Client: The target is the purine-binding chemotaxis protein CheW from Calditrichota.

Target sequence: MAVNNQQPQVKSGSEGDFPEPQHRLSIFELGGKQFGMDISSIREVVPLPGFTPLPNSNEVYLGVFNLRGEIFPIVDISTILGLAPKEVWSDDMVILIEHEEIVIGALVDKIYSMSTYTPSGVKLPREIIPQAILPFVKGVVEKNNQLVYILDAAQLLRHEKILEHYY

Starting binder sequence: MDPRRRRARFNHRFMRALLRNLSERFRENPLTDEELDRFIDSLAEVFPDPDNLEELEAFRRRFRR

Structure prediction before any mutation:
């Protein structure tokens, strides 16, 4: 009895011949909009911790906190994305976003269950994307009849107000 | 590559840059001695590494009368 666990390989030369990879996406809400971040750029998600406010810092940096011996800033990215400054609520969440040696805790309103997307599902409709968001998006996907703006962590973490306290 | 060493270096570099940038802002809008002590003491409690404590005490000394 032969068990055939392998199919003949499909010859390469056409993207349409292979199943698309699915990318894992964390979706969060901020300022009434839905944003996504690839899981590969997320270190972890925590409920809003106790933090030390930074007096006289820029308006993006709310404070700093210690998580298991590491220092992390808590930042409000709302105004970077053209949204109103975020009010801080006790049930807010913090997403630790990482790119290279930069890690920030972004304060967000809500985090949804992990989702997925395929490359073919990603659009970049420049005329629909708000101008303030456009520099920081990889693209847009539709989930549950809502637009999800997929953020580029590398572009976001390069913003001068985020980098102010790193260099 | 020891994750603890990399983490410690990253924390210390972050603290130094933070205090440098806050120095400029404190010059423009100074804290009272009480506010400064409260701020520095609260950071020292959260970040008790000897290197960070040294930076915090140097910062306090610079801005306190």
């Amino acid at each position: 009895m032969a068990v055939n666990n392998q199919q003949p390989q499909v010859k390469s030369g056409s993207e349409g011949d292979f199943p698309e990879p699915q990318h894992r996406l964390s979706i969060f809400e901020l300022g009434g909009k839905q944003f996504g971040m690839d899981i590969s750029s997320i270190r972890e998600v925590v409920p809003l911790p106790g933090f030390t406010p930074l007096p006289n810092s820029n308006e993006v940096y709310l404070g700093v906190f210690n998580l298991r011996g590491e220092i992390f800033p808590i930042v409000d990215i709302s105004t970077i994305l053209g949204l109103a400054p975020k009010e801080v609520w006790s049930d807010d969440m913090v997403i630790l976003i990482e790119h290279e040696e930069i890690v920030i805790g972004a304060l967000v309103d809500k985090i949804y269950s992990m989702s997925t997307y395929t490359p073919s599902g990603v659009k970049l409709p420049r005329e629909i994307i708000p101008q303030a968001i456009l520099p920081f998006v990889k693209g847009v996907v539709e989930k549950n009849n809502q637009l999800v703006y997929i953020l580029d962590a590398a572009q976001l973490l390069r913003h001068e107000k985020i980098l102010e306290h790193y260099y | 590559m020891d994750p603890r060493r990399r983490r410690a270096r990253f924390n210390h570099r972050f603290m130094r840059a933070l205090l440098r940038n806050l120095s400029e802002r404190f010059r423009e809008n100074p804290l009272t001695d009480e506010e400064l002590d409260r701020f520095i003491d609260s950071l020292a409690e959260v970040f008790p590494d000897p290197d960070n404590l040294e930076e915090l005490e140097a910062f306090r000394r610079r801005f306190r009368r």

Consultant: Every structure and outcome here is a computed prediction, and none comes from an assay.

Client: Verdict on R7I in the first trial?

Consultant: Beneficial, by prediction. Arg7, in the binder's first helix, lies against the target's Glu70 and forms a salt bridge with it. Isoleucine keeps the nonpolar contact but gives up the charge pairing, so the contacts alone don't explain the gain. This variant becomes the current lead.

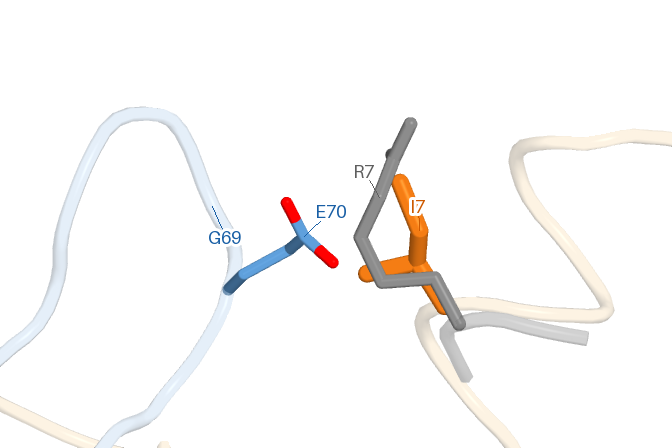
R7I beside the target's Gly69 and Glu70, with the old side chain in gray, the new one in orange and target residues in blue. Throughout, dashed lines are the polar contacts of just the one model drawn; a bond that most other predictions lack is treated as absent in the text.

Client: Does N21R reduce the binder's affinity for the target?

Consultant: Yes, it is predicted to. Asn21, also in the first helix, hydrogen-bonds to the backbone of the target's Glu164 and Tyr167 and rests against Glu164 and His165. With arginine, the model cannot place the binder reliably. The longer side chain is probably a poor fit where a short amide reaches the backbone.

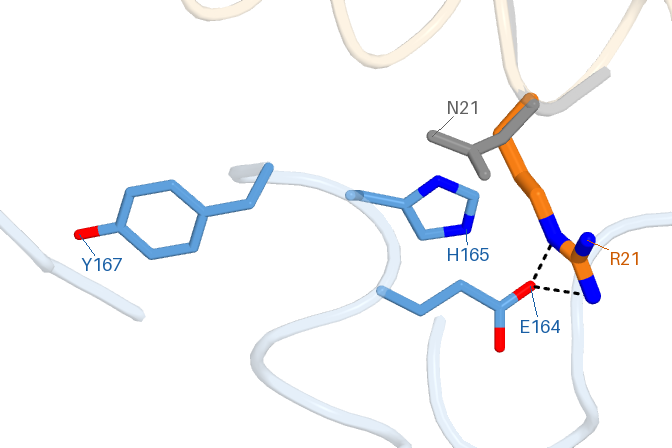
N21R with the target's Glu164, His165 and Tyr167.

Client: Is V46I a gain-of-affinity swap?

Consultant: No, predicted affinity is about unchanged. Val46, in the binder's second helix, touches the target's Phe65, Asn66 and Ile71, while its backbone hydrogen-bonds to Asn66. Isoleucine keeps only that bond, and the binder's Leu22 gains contact with the target's His165. Extra bulk at 46 seems to buy nothing, and valine stays.

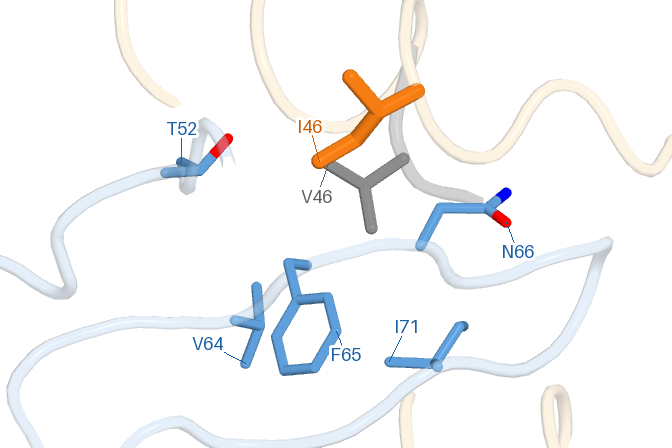
V46I near the target's Phe65, Asn66 and Ile71.

Client: What's N21D likely to do to binding?

Consultant: Likely diminish it sharply, with no dependable binding arrangement predicted. Aspartate is about the size of asparagine, but it cannot donate hydrogen bonds to backbone carbonyls. It also brings a negative charge toward the target's Glu164. Either could undo the hold that the binder's Asn21 has on this region.

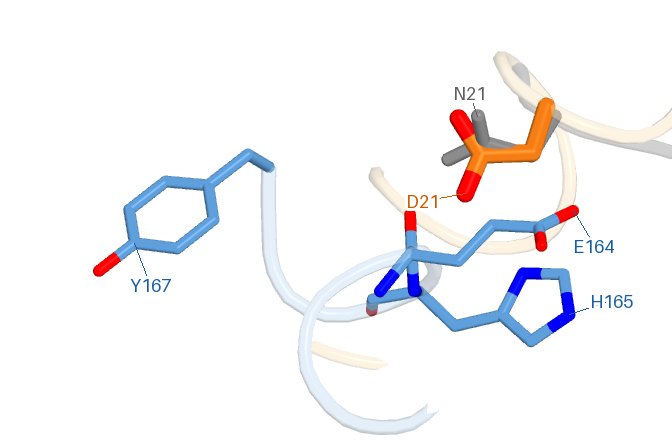
N21D, laid onto the earlier design's pose, with the target's Glu164, His165 and Tyr167.

Client: Verdict on R25Q?

Consultant: Strongly detrimental in the prediction. Arg25, in the binder's first helix, lies along the target's Asn56, Ser57 and Asn58 loop, hydrogen-bonds to the Asn56 backbone and forms a salt bridge with Glu164. The glutamine variant has no trustworthy placement. Being shorter and uncharged, glutamine presumably cannot link those two parts of the target.

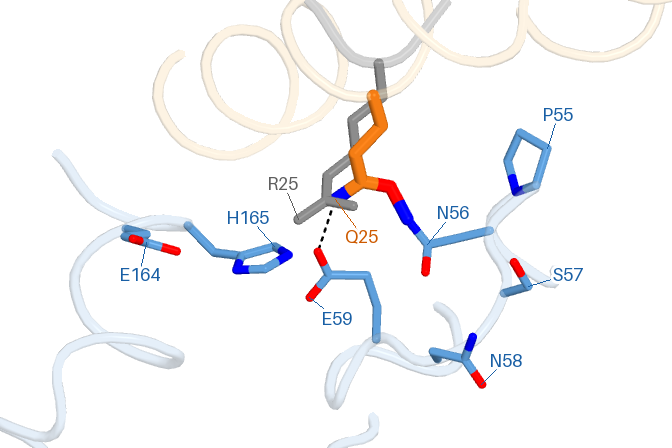
R25Q with the target's Asn56, Ser57, Asn58 and Glu164.

Client: Does N11F reduce affinity?

Consultant: Yes, the predicted drop is large. Asn11, in the binder's first helix, hydrogen-bonds to the backbone of the target's Gly69 and Ile71 and nestles against Ile71. With phenylalanine, the modelled complex becomes uncertain. The ring cannot make those bonds and may be too big to sit so near the backbone.

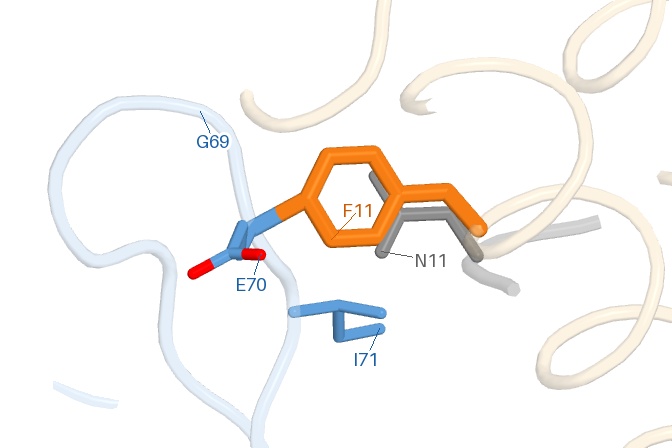
N11F with the target's Gly69, Glu70 and Ile71.

Client: Is N29G a gain-of-affinity swap?

Consultant: No, it reduces predicted affinity. Asn29 is in the loop between the binder's helices, where its backbone hydrogen-bonds to the target's Asn56. Glycine keeps that bond, so the contacts don't account for the decline. Added flexibility in the loop is one possible cause.

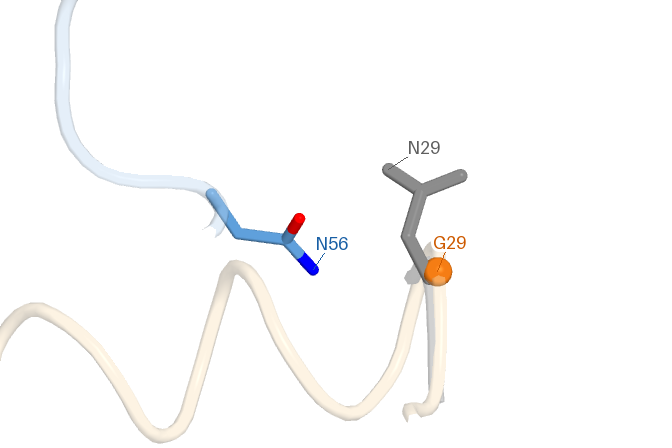
N29G beside the target's Asn56.

Client: What's R20K likely to do to binding?

Consultant: Likely very little, by prediction. Arg20, in the binder's first helix, only grazes the target's Tyr167 in the current lead, and lysine does the same. One long, positive side chain seems to serve as well as another at this edge. Arginine stays.

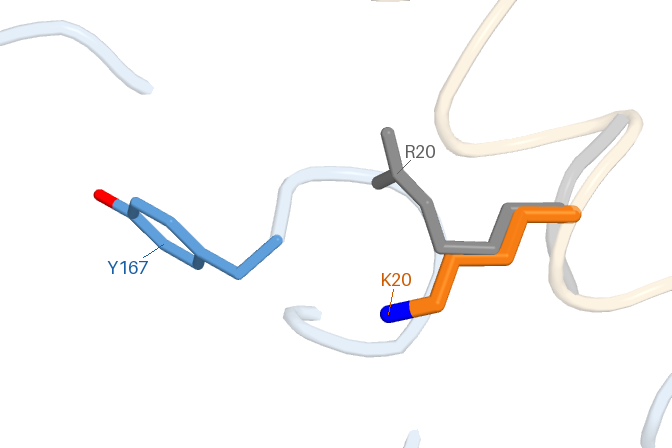
R20K beside the target's Tyr167.

Client: Verdict on F10R?

Consultant: Highly beneficial, as computed. Phe10, in the binder's first helix, leans on the target's Tyr166. Arginine instead forms a salt bridge with Glu70, hydrogen-bonds to the Ile71 backbone and lies against Phe72. Elsewhere, the target's His165 gains contact with the binder's Leu22 and loses it with Asn21.

The gain plausibly comes from pairing an acid that lost its partner with R7I, while also gripping the neighbouring backbone. The current lead now carries R7I and F10R.

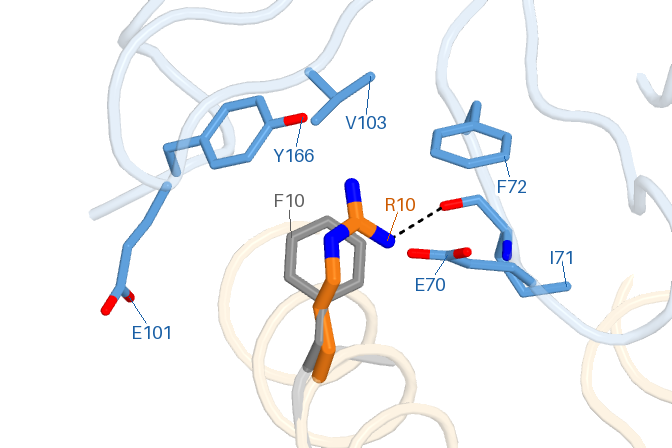
F10R with the target's Glu70, Ile71, Phe72 and Tyr166.

Client: Does R10T reduce affinity?

Consultant: Yes, the prediction is for weaker binding. Threonine only brushes the target's Glu70, giving up the salt bridge and the contacts with Ile71 and Phe72. The binder's Asn21 also loses its bond to the target's Tyr167 backbone. Polarity alone appears insufficient at position 10, where reach and positive charge seem to matter.

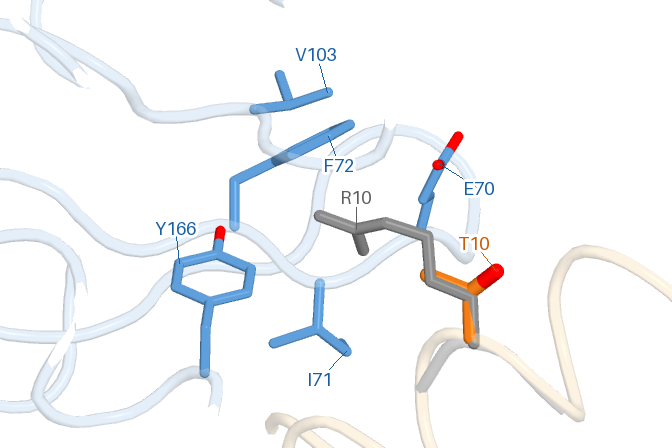
R10T with the target's Glu70, Ile71 and Phe72.

Client: Is N21R a gain-of-affinity swap now that the current lead has Arg10?

Consultant: No, it again reduces predicted affinity. This time arginine has a defined position, against the target's Glu164 and His165 and in a salt bridge with Glu164. But asparagine's hydrogen bonds to the Glu164 and Tyr167 backbone are gone. Together with N21D, this suggests that a compact, neutral amide suits the spot better than either charge.

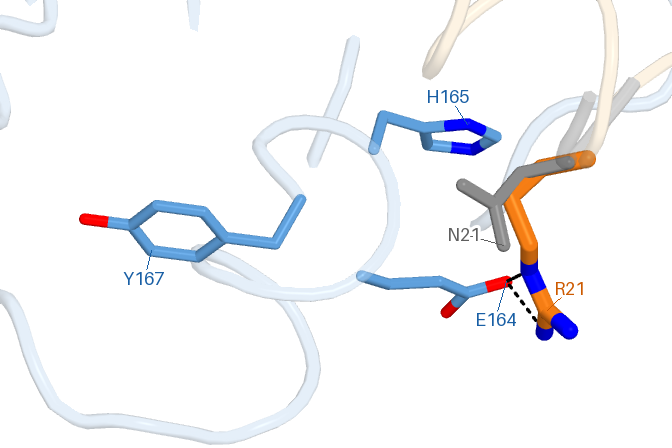
N21R in the Arg10 design, with the target's Glu164, His165 and Tyr167.

Client: What's V46S likely to do to binding?

Consultant: Likely enhance it, according to the prediction. Serine gives up valine's contacts with the target's Phe65 and Ile71 but keeps the backbone bond to Asn66. Meanwhile, the binder's Ser42 gains a hydrogen bond to the target's Thr52, and the binder's Asn11 and Asn21 gain contact with the target's Glu70 and His165, respectively.

Isoleucine also shed the side-chain contacts at 46 without penalty, so they look dispensable, and a smaller residue may let the binder settle better. V46S joins the current lead.

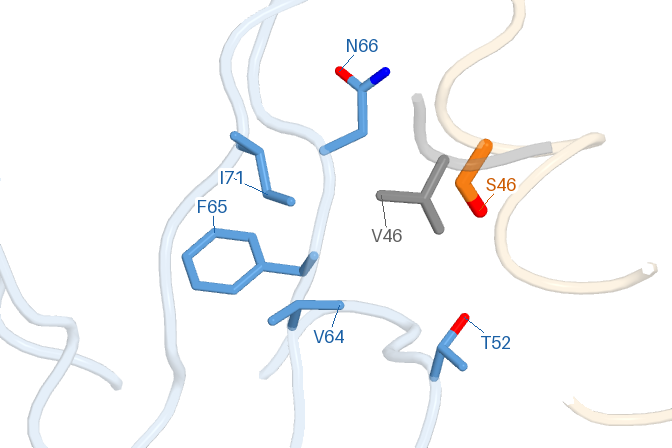
V46S with the target's Thr52, Phe65, Asn66 and Ile71.

Client: Verdict on F39L?

Consultant: Detrimental, by prediction. Phe39, in the binder's second helix, covers the target's Thr52, Leu54 and Pro55, whereas leucine reaches only Pro55. The binder's Leu22 also parts from the target's His165, and the binder's Asn21 shifts its bond from the backbone of the target's Glu164 to the side chain. Leucine is hydrophobic but probably too small to cover this loop.

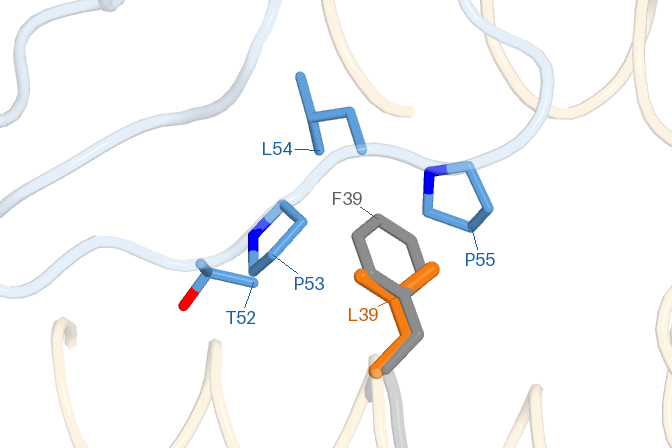
F39L with the target's Thr52, Pro53, Leu54 and Pro55.

Client: Does R25Q reduce affinity in the current lead?

Consultant: Yes, predicted affinity falls again, though less steeply. Glutamine still touches the target's Asn56 but loses Ser57, Asn58 and the salt bridge with Glu164. The binder's Leu22 also comes away from the target's His165. Both trials of this swap suggest that position 25 needs arginine's length and charge.

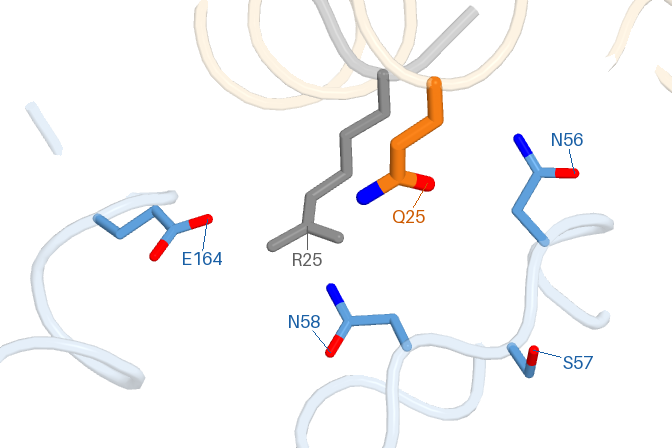
R25Q with the target's Asn56, Ser57, Asn58 and Glu164.

Client: Is F39Y a gain-of-affinity swap?

Consultant: No, predicted affinity falls a long way. Tyrosine keeps the target's Leu54 and Pro55 but loses Thr52, and the hydrogen bond to Thr52 passes from the binder's Ser42 to Ser46. The binder's Leu31 and Leu22 lose the target's Pro55 and His165, respectively. A new salt bridge from the binder's Arg13 to the target's Glu101 does not compensate.

The added hydroxyl may crowd a snug, largely nonpolar space. With leucine also falling short, phenylalanine seems to have the size and chemistry this patch prefers.

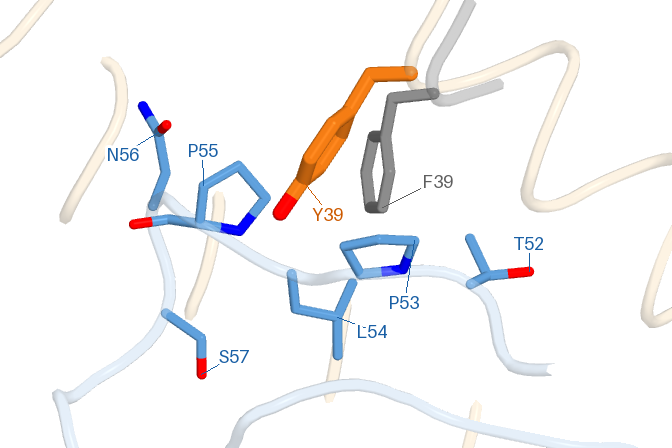
F39Y along the target's loop from Thr52 to Ser57.

Client: What's E28A likely to do to binding?

Consultant: Likely nothing, as modelled. Position 28 is at the end of the binder's first helix, and neither glutamate nor alanine makes a lasting contact with the target, so there is little to gain or lose. Glutamate stays.

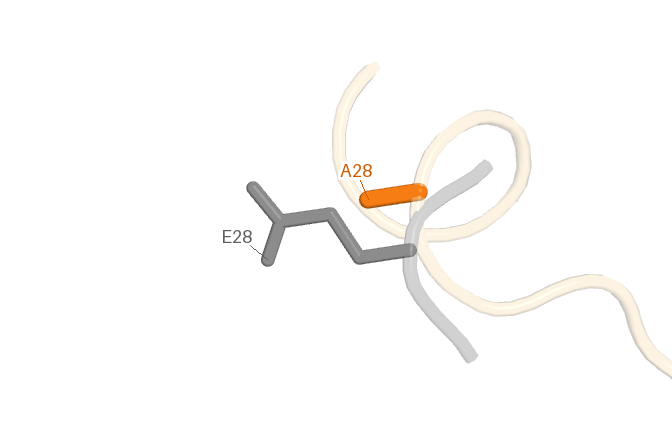
E28A, with no target residue near enough to be drawn.

Client: Verdict on F14M?

Consultant: Very detrimental in the prediction. Phe14, in the binder's first helix, sits among the target's Val64, Ile71, Pro73 and Tyr166. Methionine keeps the others but loses Val64, while the binder's Leu22 and Ser42 lose their packing against the target's His165 and Thr52. A flexible chain probably fills this hydrophobic pocket less well than a broad, rigid ring.

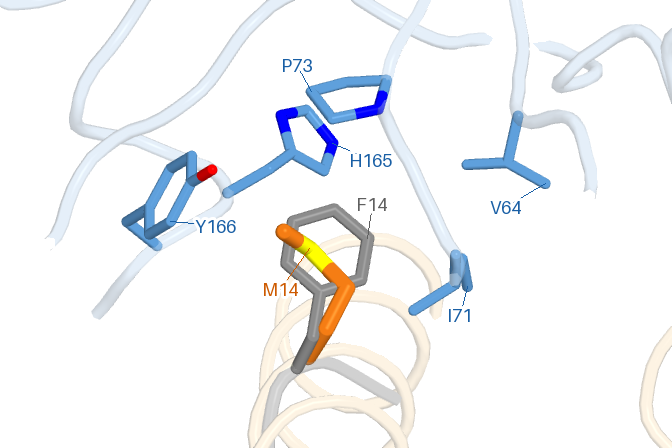
F14M among the target's Val64, Ile71, Pro73, His165 and Tyr166.

Client: Does L18K reduce affinity?

Consultant: Yes, and by a large predicted margin. Leu18, a turn along the helix from Phe14, lies against the target's Leu54 and His165. Lysine keeps both and even hydrogen-bonds to His165, but burying a charge beside Leu54 is probably costly. The binder's Arg20 also loses a bond to the target's Tyr167 backbone, and its Leu22 and Ser42 again lose their packing against the target.

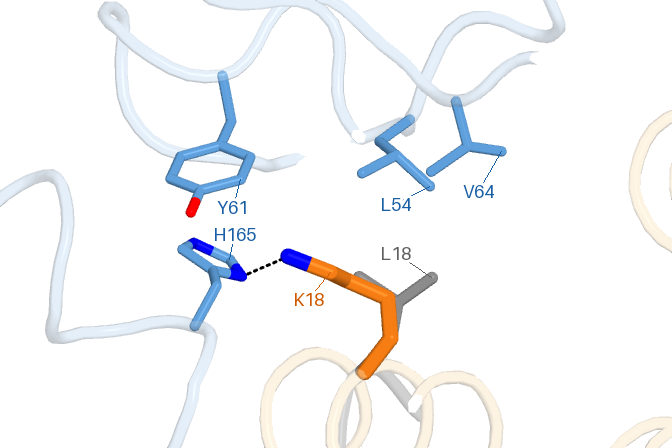
L18K with the target's Leu54, Tyr61, Val64 and His165.

Client: Is E45R a gain-of-affinity swap?

Consultant: No, predicted affinity is essentially unchanged. Neither glutamate nor arginine at this position in the binder's second helix engages the target consistently. The binder's Asn21 loses its contact with the target's His165, at no evident cost. The swap is not kept.

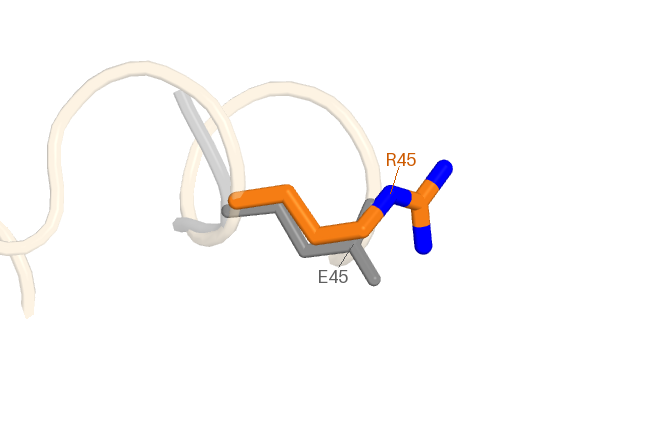
E45R, with no target residue near enough to be drawn.

Client: Which design comes out best overall?

Consultant: The one carrying R7I, F10R and V46S. It is predicted to bind far better than the starting design, and its interface is modelled with confidence.

Final binder sequence: MDPRRRIARRNHRFMRALLRNLSERFRENPLTDEELDRFIDSLAESFPDPDNLEELEAFRRRFRR

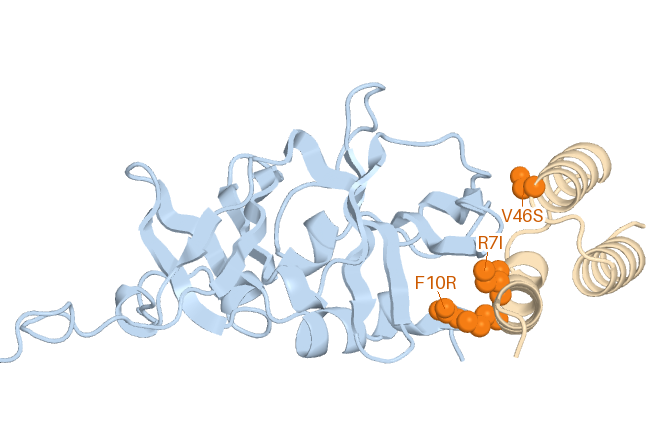
The whole final complex, with the target in pale blue, the binder in pale orange and the side chains changed from the start as orange spheres.

Client: What does this target want from a binder?

Consultant: The predictions favor a hydrophobic centre with well-placed polar groups around it. The centre is the binder's Phe14, in the pocket of the target's Val64, Ile71, Pro73 and Tyr166, with Leu18 against the target's Leu54 and His165, and Phe39 across the target's Thr52, Leu54 and Pro55.

Around it, they favor arginine at binder positions 10 and 25, paired with the target's Glu70 and Glu164, although Arg10 also ends up near the like charge of the target's Arg43. At binder positions 11 and 21, they favor asparagine, whose small amide bonds to the target's backbone. Isoleucine is preferred to arginine at 7, and a small serine to valine at 46. The tested swaps at 20, 28 and 45 make little difference.

The predictions argue against replacing either central phenylalanine, even conservatively, and against a charge at 18 or 21, a bulky ring at 11, shorter neutral residues at 10 or 25, and glycine at 29. As N21R and L18K suggest, a new salt bridge or hydrogen bond is no guarantee of a gain when the side chain fits its surroundings less well.